A minibinder against the ribonuclease P protein component

The starting design is a helical minibinder of 66 residues, set against the protein component of ribonuclease P from a Rhodobiaceae bacterium.

Target: MTTKQKEQKKTSKQQKIDKITKRSDYLRASKSKYSRSNSFIIQFYNRDDDLGPRYGVTATKKIGNAIKRNKAKRRIRNLVKDLLPKYGKNGYDYVFIAKENLINEDWEVLREESTSVLKDLKYE

Starting design: MTAEELLEKLKELIEEGDKEEFKKYFKEYMEMPMFDDEEYEDFMNLIKLAKKNGFGKIVEDYLDNQ

Computed backbone of the complex, before any changes:
């Protein structure tokens, strides 16, 4: 009887979404399909494998100084941790390119926007 | 070599037109990790410079051989 209660708790969210690190991975994503929002551009590239989704985050100097760019990247990392386990597709690399709006947008608006973008990506 | 040293070397090789040496160092650079947005910007600017100066086929051939 008590043995089965242990399995009810195994759905804890312990998955980590791996980061893209190599320049070659970023280059492939930059040549792939993309979608735009007010807060970021998201590139998505089919690795054609069965591994989990991976992510990369970048920002250009256009959006501000290092403090602002680091804030924008931190906000995207938090979105990724919350949303990519739910809406990310296995076999895909996602590169988020932060825009200026990301820095000061209301968090709930940002999260809703990001959810909509991820749900509506046009895969092949 | 560091990623910064490779970047500077690759720029020099583009200016010199040395495609064979560029291929060697480009492969090493492309396989190195990139961790911040300044490195991303430098990297994308190198790709633009390469394409502008007749090195675009080397970049595309690298991707096709993955």
């Amino acid at each position: 009887m008590t043995t089965k209660q242990k399995e009810q708790k195994k759905t804890s969210k312990q998955q980590k979404i791996d980061k893209i690190t190599k320049r070659s991975d970023y280059l492939r994503a930059s040549k792939s399909k993309y979608s735009r929002s007010n807060s970021f551009i998201i590139q998505f590239y089919n690795r054609d494998d069965d591994l989990g989704p991976r992510y990369g985050v970048t920002a250009t100097k256009k959006i501000g100084n290092a403090i602002k760019r680091n804030k924008a990247k931190r906000r995207i990392r938090n979105l990724v941790k919350d949303l990519l386990p739910k809406y990310g597709k296995n076999g895909y690399d996602y590169v988020f390119i932060a825009k200026e709006n990301l820095i000061n947008e209301d968090w709930e608006v940002l999260r809703e926007e990001s959810t909509s973008v991820l749900k509506d990506l046009k895969y092949e | 070599m560091t990623a910064e040293e490779l970047l500077e070397k690759l720029k020099e090789l583009i200016e010199e037109g040395d495609k064979e040496e560029f291929k060697k160092y480009f492969k090493e650079y492309m396989e190195m990790p990139m961790f911040d947005d300044e490195e991303y910007e430098d990297f994308m600017n190198l790709i633009k410079l390469a394409k502008k100066n007749g090195f675009g086929k080397i970049v595309e051939d690298y991707l096709d051989n993955q």

All structures here are generated by computer, and every effect on binding is predicted from them rather than measured.

The binder's second, third and fourth helices gather around a target helix bearing Arg23, Ser24, Tyr26, Leu27 and Lys31. Binder Tyr29, Met30, Met34 and Phe43 surround target Arg23, while the loop between the second and third helices makes backbone hydrogen bonds to target Thr21 and Arg23. Farther along, binder Tyr40 rests on target Tyr26 and Thr58, and binder Asp37 forms salt bridges with target Arg69 and Lys73. Each variant mutates the binder and is compared with the incumbent, the best design so far.

1. Owing to Phe22→Leu, the modelled complex weakens. Neither side chain at this position in the second helix keeps a steady contact with the target, though binder Pro33 loses its packing on target Thr21. The effect may be indirect, perhaps through the binder's own packing. The starting design remains the incumbent.

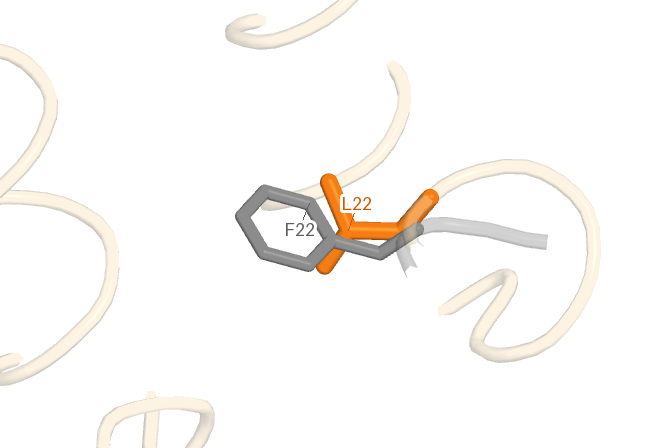
Phe22→Leu, with the old side chain gray and the new one orange; target residues, blue in close-ups, are too distant to appear here. The close-ups each come from a single predicted structure, whose polar contacts are dashed; the text goes by what most predictions agree on, which may be fewer bonds.

2. The Phe43→Met variant is predicted to associate far more readily than the incumbent. Phenylalanine, in the third helix, packs on target Arg23 and Leu27; methionine keeps both and adds Tyr26. Binder Asp37 also gains hydrogen bonds to target Thr58 and the Ala59 backbone. A flexible chain probably fits where a rigid ring cannot, letting the helix settle. This variant becomes the incumbent.

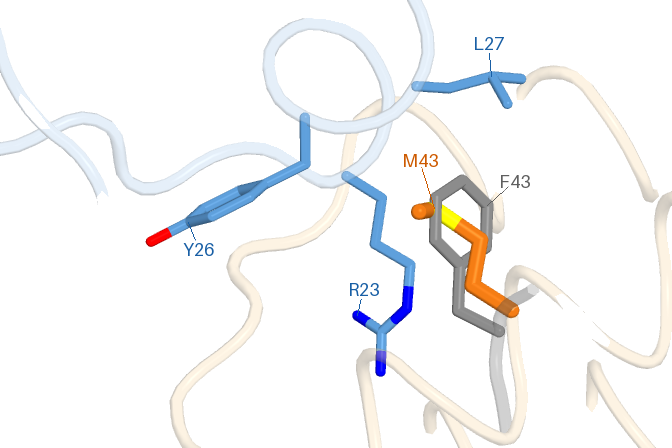
Phe43→Met beside target Arg23, Tyr26 and Leu27.

3. Under Pro33→Glu, the computed interface becomes neither appreciably stronger nor weaker. Both loop residues hydrogen-bond to target Arg23 through the backbone, and glutamate adds packing on target Thr21. A backbone bond needs no particular side chain, which may explain the tolerance. Proline stays.

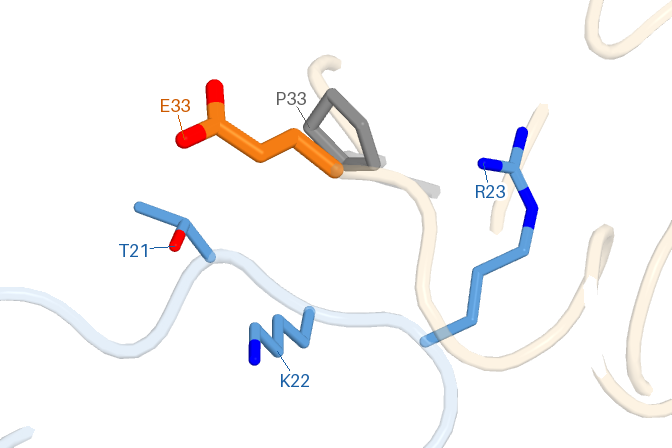
Pro33→Glu with target Thr21, Lys22 and Arg23.

4. The predicted binding call for Met44→Ile is a loss. From the third helix, methionine packs on target Ser30, whereas isoleucine only grazes Ser30 and Leu27. The salt bridge from binder Glu31 to target Lys22 disappears, as does the hydrogen bond from binder Asp37 to target Thr58. The shorter, branched side chain seems to lack the reach, and Met44 is kept.

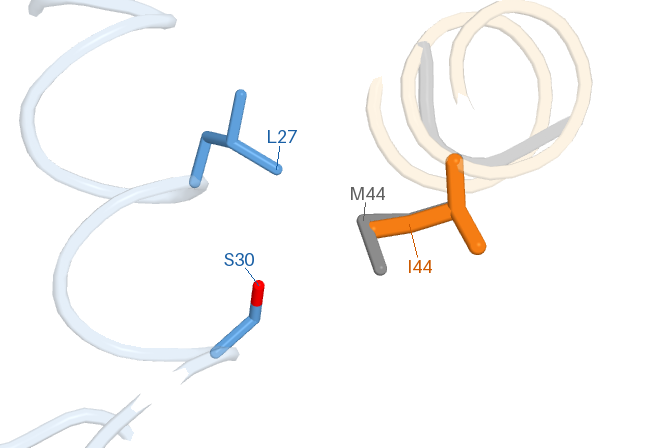
Met44→Ile near target Leu27 and Ser30.

5. In silico, Met30→Phe should lower affinity sharply. Both residues, at the end of the second helix, pack on target Arg23, Ser24 and Leu27 and bond to the Ser24 backbone. Binder Leu63 gains contact with target Arg28, but binder Asp37 loses its bond to target Ala59, and binder Glu60 its salt bridge to target Lys31. The bulky ring may shift the binder's seating. The incumbent stands.

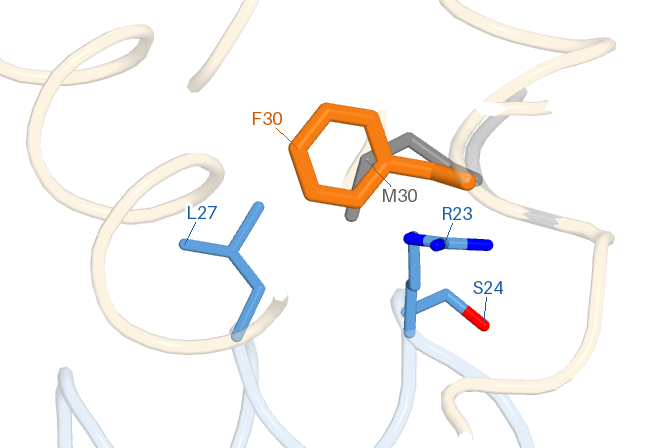
Phe in place of Met30, with target Arg23, Ser24 and Leu27.

6. With Ile47→Lys, the complex is expected to weaken. Lysine, in the third helix, still packs on target Leu27 as isoleucine does, but the bridge from binder Glu31 to target Lys22 is lost. A positive charge is plausibly unwelcome beside a leucine on an already basic surface. Ile47 remains.

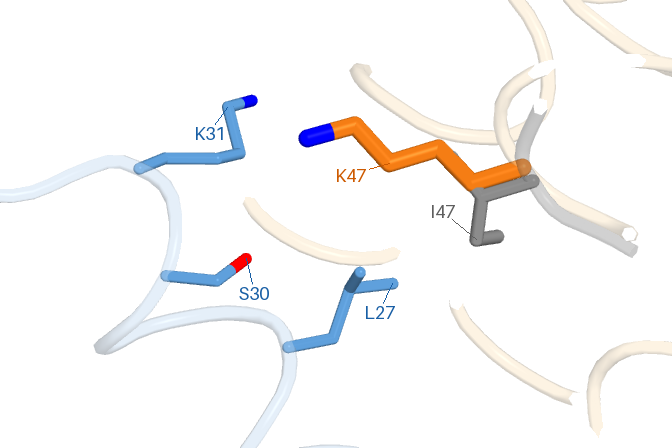
Ile47→Lys alongside target Leu27, Ser30 and Lys31.

7. The Met30→Arg variant associates far less readily in the prediction. Arginine keeps the backbone bond to target Ser24 but gives up methionine's packing on Arg23, Ser24 and Leu27. Binder Met43 also comes off target Tyr26, and binder Tyr62 off target Ser24. Together with the phenylalanine result, this suggests a site that needs a slender, nonpolar side chain. Met30 is retained.

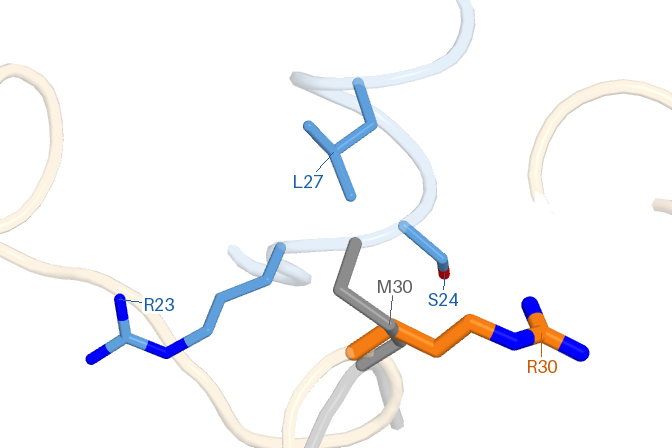
Met30→Arg facing target Arg23, Ser24 and Leu27.

8. Under Met34→Phe, the modelled interface becomes weaker. Either loop residue bonds to the backbone of target Thr21 and packs on target Arg23 and Tyr26, and binder Met44 even gains contact with target Leu27. The contacts do not explain the decline, although the ring may be an awkward fit. The mutation is dropped.

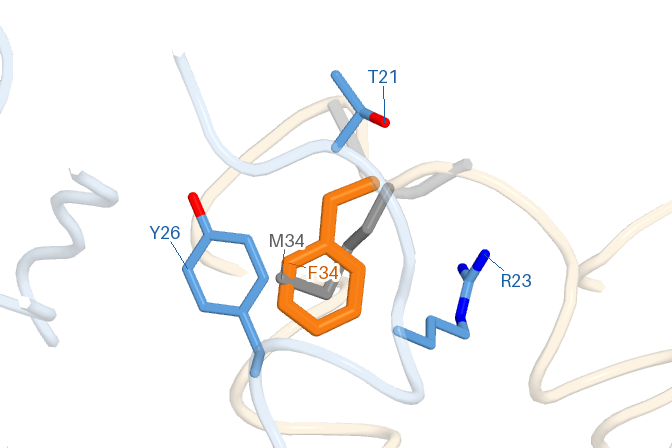
Met34→Phe with target Thr21, Arg23 and Tyr26.

9. The computed call for Glu31→Ser is essentially no change. Glutamate, in the second helix, forms a salt bridge with target Lys22, which serine hardly reaches; binder Leu63 meanwhile picks up target Arg28. The bridge appears to be worth little, so its disappearance in earlier variants probably does not account for their losses. The incumbent keeps Glu31.

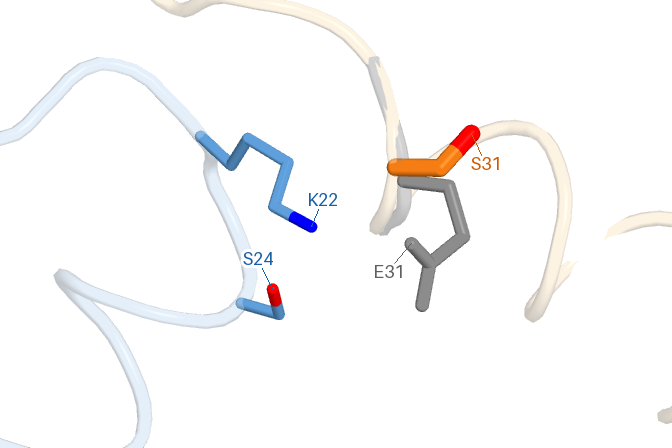
Glu31→Ser near target Lys22 and Ser24.

10. In silico, Asp37→Met should leave affinity about the same. Aspartate, early in the third helix, hydrogen-bonds to target Thr58 and Ala59 and pairs with target Arg69 and Lys73. Methionine makes none of these polar bonds but packs on all four residues. The packing may compensate, especially since burying a charge carries a cost in lost hydration. Asp37 stays.

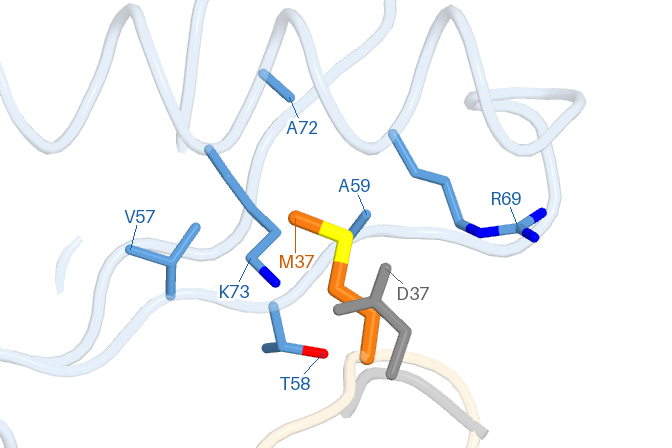
Asp37→Met among target Thr58, Ala59, Arg69 and Lys73.

11. Owing to Tyr29→Thr, the predicted complex weakens greatly. Tyrosine, in the second helix, both packs on and hydrogen-bonds to target Arg23, while threonine scarcely meets it. Binder Met30 also loses target Leu27, and binder Asp37 its bond to target Thr58. Threonine has a hydroxyl too, but apparently lacks the length and broad face needed to cover the arginine. Tyr29 is kept.

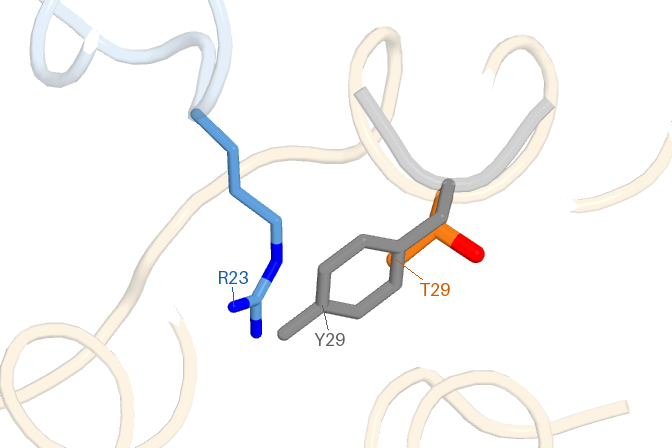
Tyr29→Thr next to target Arg23.

12. The Tyr40→Gly variant is expected to associate much less readily than the incumbent. Tyrosine reaches from the third helix to target Tyr26, Thr58 and Ile97, spanning a helix and neighboring strands. The glycine variant yields no reliable docked structure, so its contacts cannot be read. Removing the ring probably leaves a gap, and glycine may also loosen the helix. The incumbent holds.

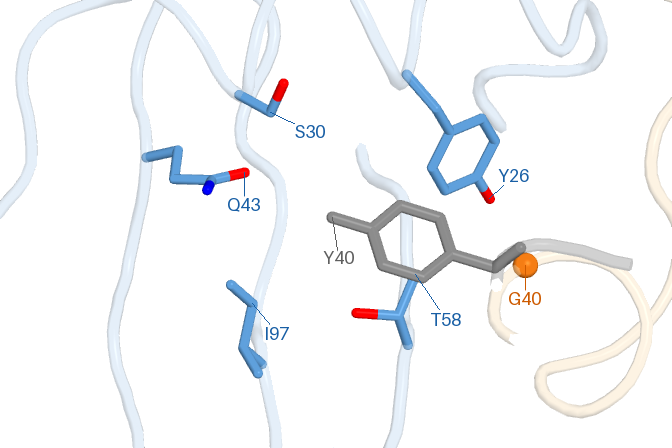
Tyr40→Gly with target Tyr26, Thr58 and Ile97.

13. Under Asp37→Val, the interface is predicted to remain about as strong. Valine gives up aspartate's hydrogen bonds and salt bridges but packs on target Thr58, Ala59 and Arg69, and binder Phe35 gains a backbone hydrogen bond to target Lys73. As with methionine, other contacts seem able to stand in for the charge. The mutation is not carried forward.

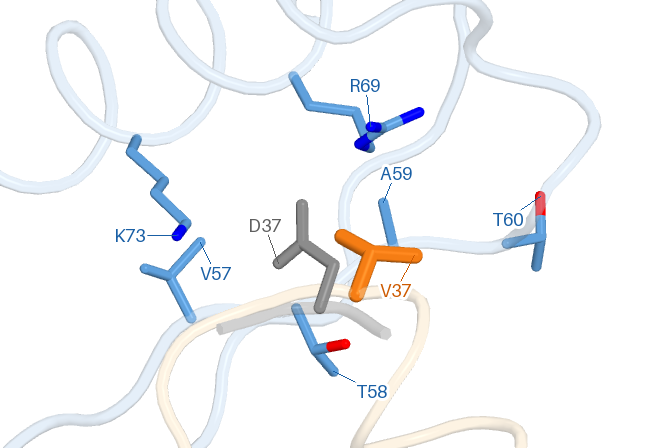
Asp37→Val among target Thr58, Ala59, Arg69 and Lys73.

14. The modelled binding call for Tyr40→Met is a large loss. Methionine still packs on target Tyr26 and Thr58 but misses Ile97. Binder Asp37 and Glu41 lose hydrogen bonds to target Thr58 and Lys61, respectively, and binder Met43 leaves target Tyr26. Nonpolar character alone seems insufficient; the site probably needs the ring's breadth and reach. Tyr40 remains.

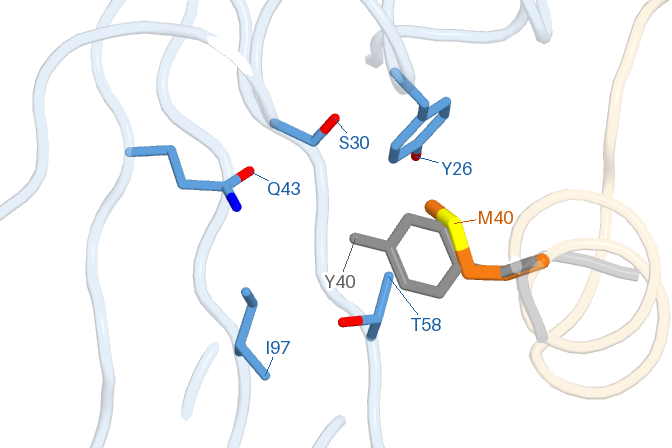
Tyr40→Met against target Tyr26, Thr58 and Ile97.

15. In silico, Met34→Ser should lower affinity steeply. The backbone bond to target Thr21 survives, but methionine's packing on target Arg23 and Tyr26 is gone. Since no other contact changes, the likely cause is that a small polar side chain leaves those residues uncovered. The incumbent is unchanged.

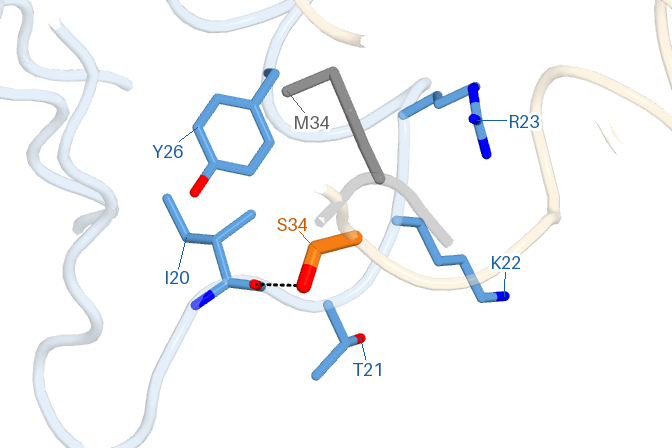
Met34→Ser near target Thr21, Arg23 and Tyr26.

16. Owing to Met34→Leu, the computed complex strengthens. Leucine makes the same backbone bond to target Thr21 and the same packing on Arg23 and Tyr26, so the contacts alone do not explain the gain. It may fill the space that serine leaves empty, without phenylalanine's bulk and with less flexibility to surrender than methionine. This variant becomes the incumbent.

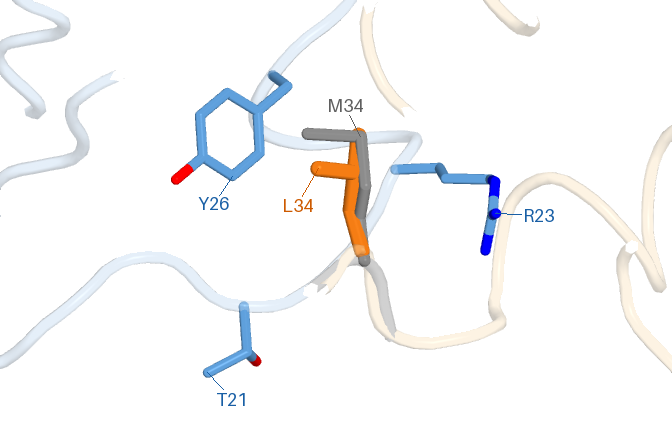
Met34→Leu with target Thr21, Arg23 and Tyr26.

The best design overall carries Phe43→Met and Met34→Leu. It is predicted to bind far better than the starting design, and its interface is modelled with confidence.

Final design: MTAEELLEKLKELIEEGDKEEFKKYFKEYMEMPLFDDEEYEDMMNLIKLAKKNGFGKIVEDYLDNQ

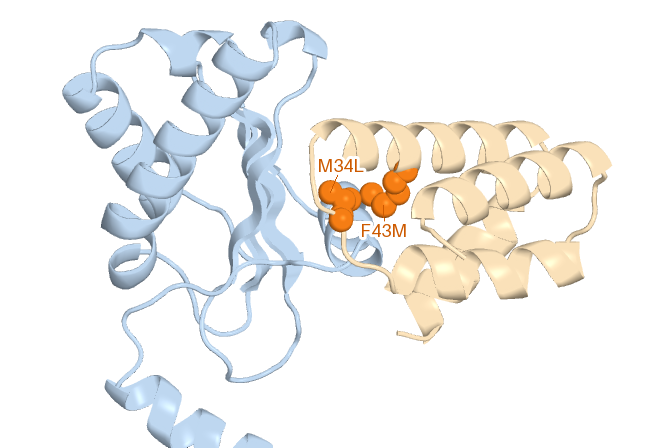
The final complex, with the target pale blue, the binder pale orange and the side chains of Phe43→Met and Met34→Leu as orange spheres.

The predictions favor a binder that closely covers target Arg23, Tyr26 and Leu27. Binder positions 29 and 40 do best with tyrosine, the first lying on target Arg23 and the second on target Tyr26 and Thr58. Positions 30, 34 and 43 prefer nonpolar, nonaromatic side chains: methionine, leucine and methionine, respectively. Beside them, binder Met44 supplies the reach to target Ser30, and Ile47 an uncharged partner for target Leu27. Binder Phe22 is also worth keeping, although it makes no steady target contact.

Charge pairing appears less important than fit, since binder positions 31 and 37 give up salt bridges at little predicted cost, and position 33 also tolerates a change. The predictions argue against phenylalanine at binder positions 30, 34 and 43, positive charge at 30 and 47, and small side chains at 29, 34 and 40.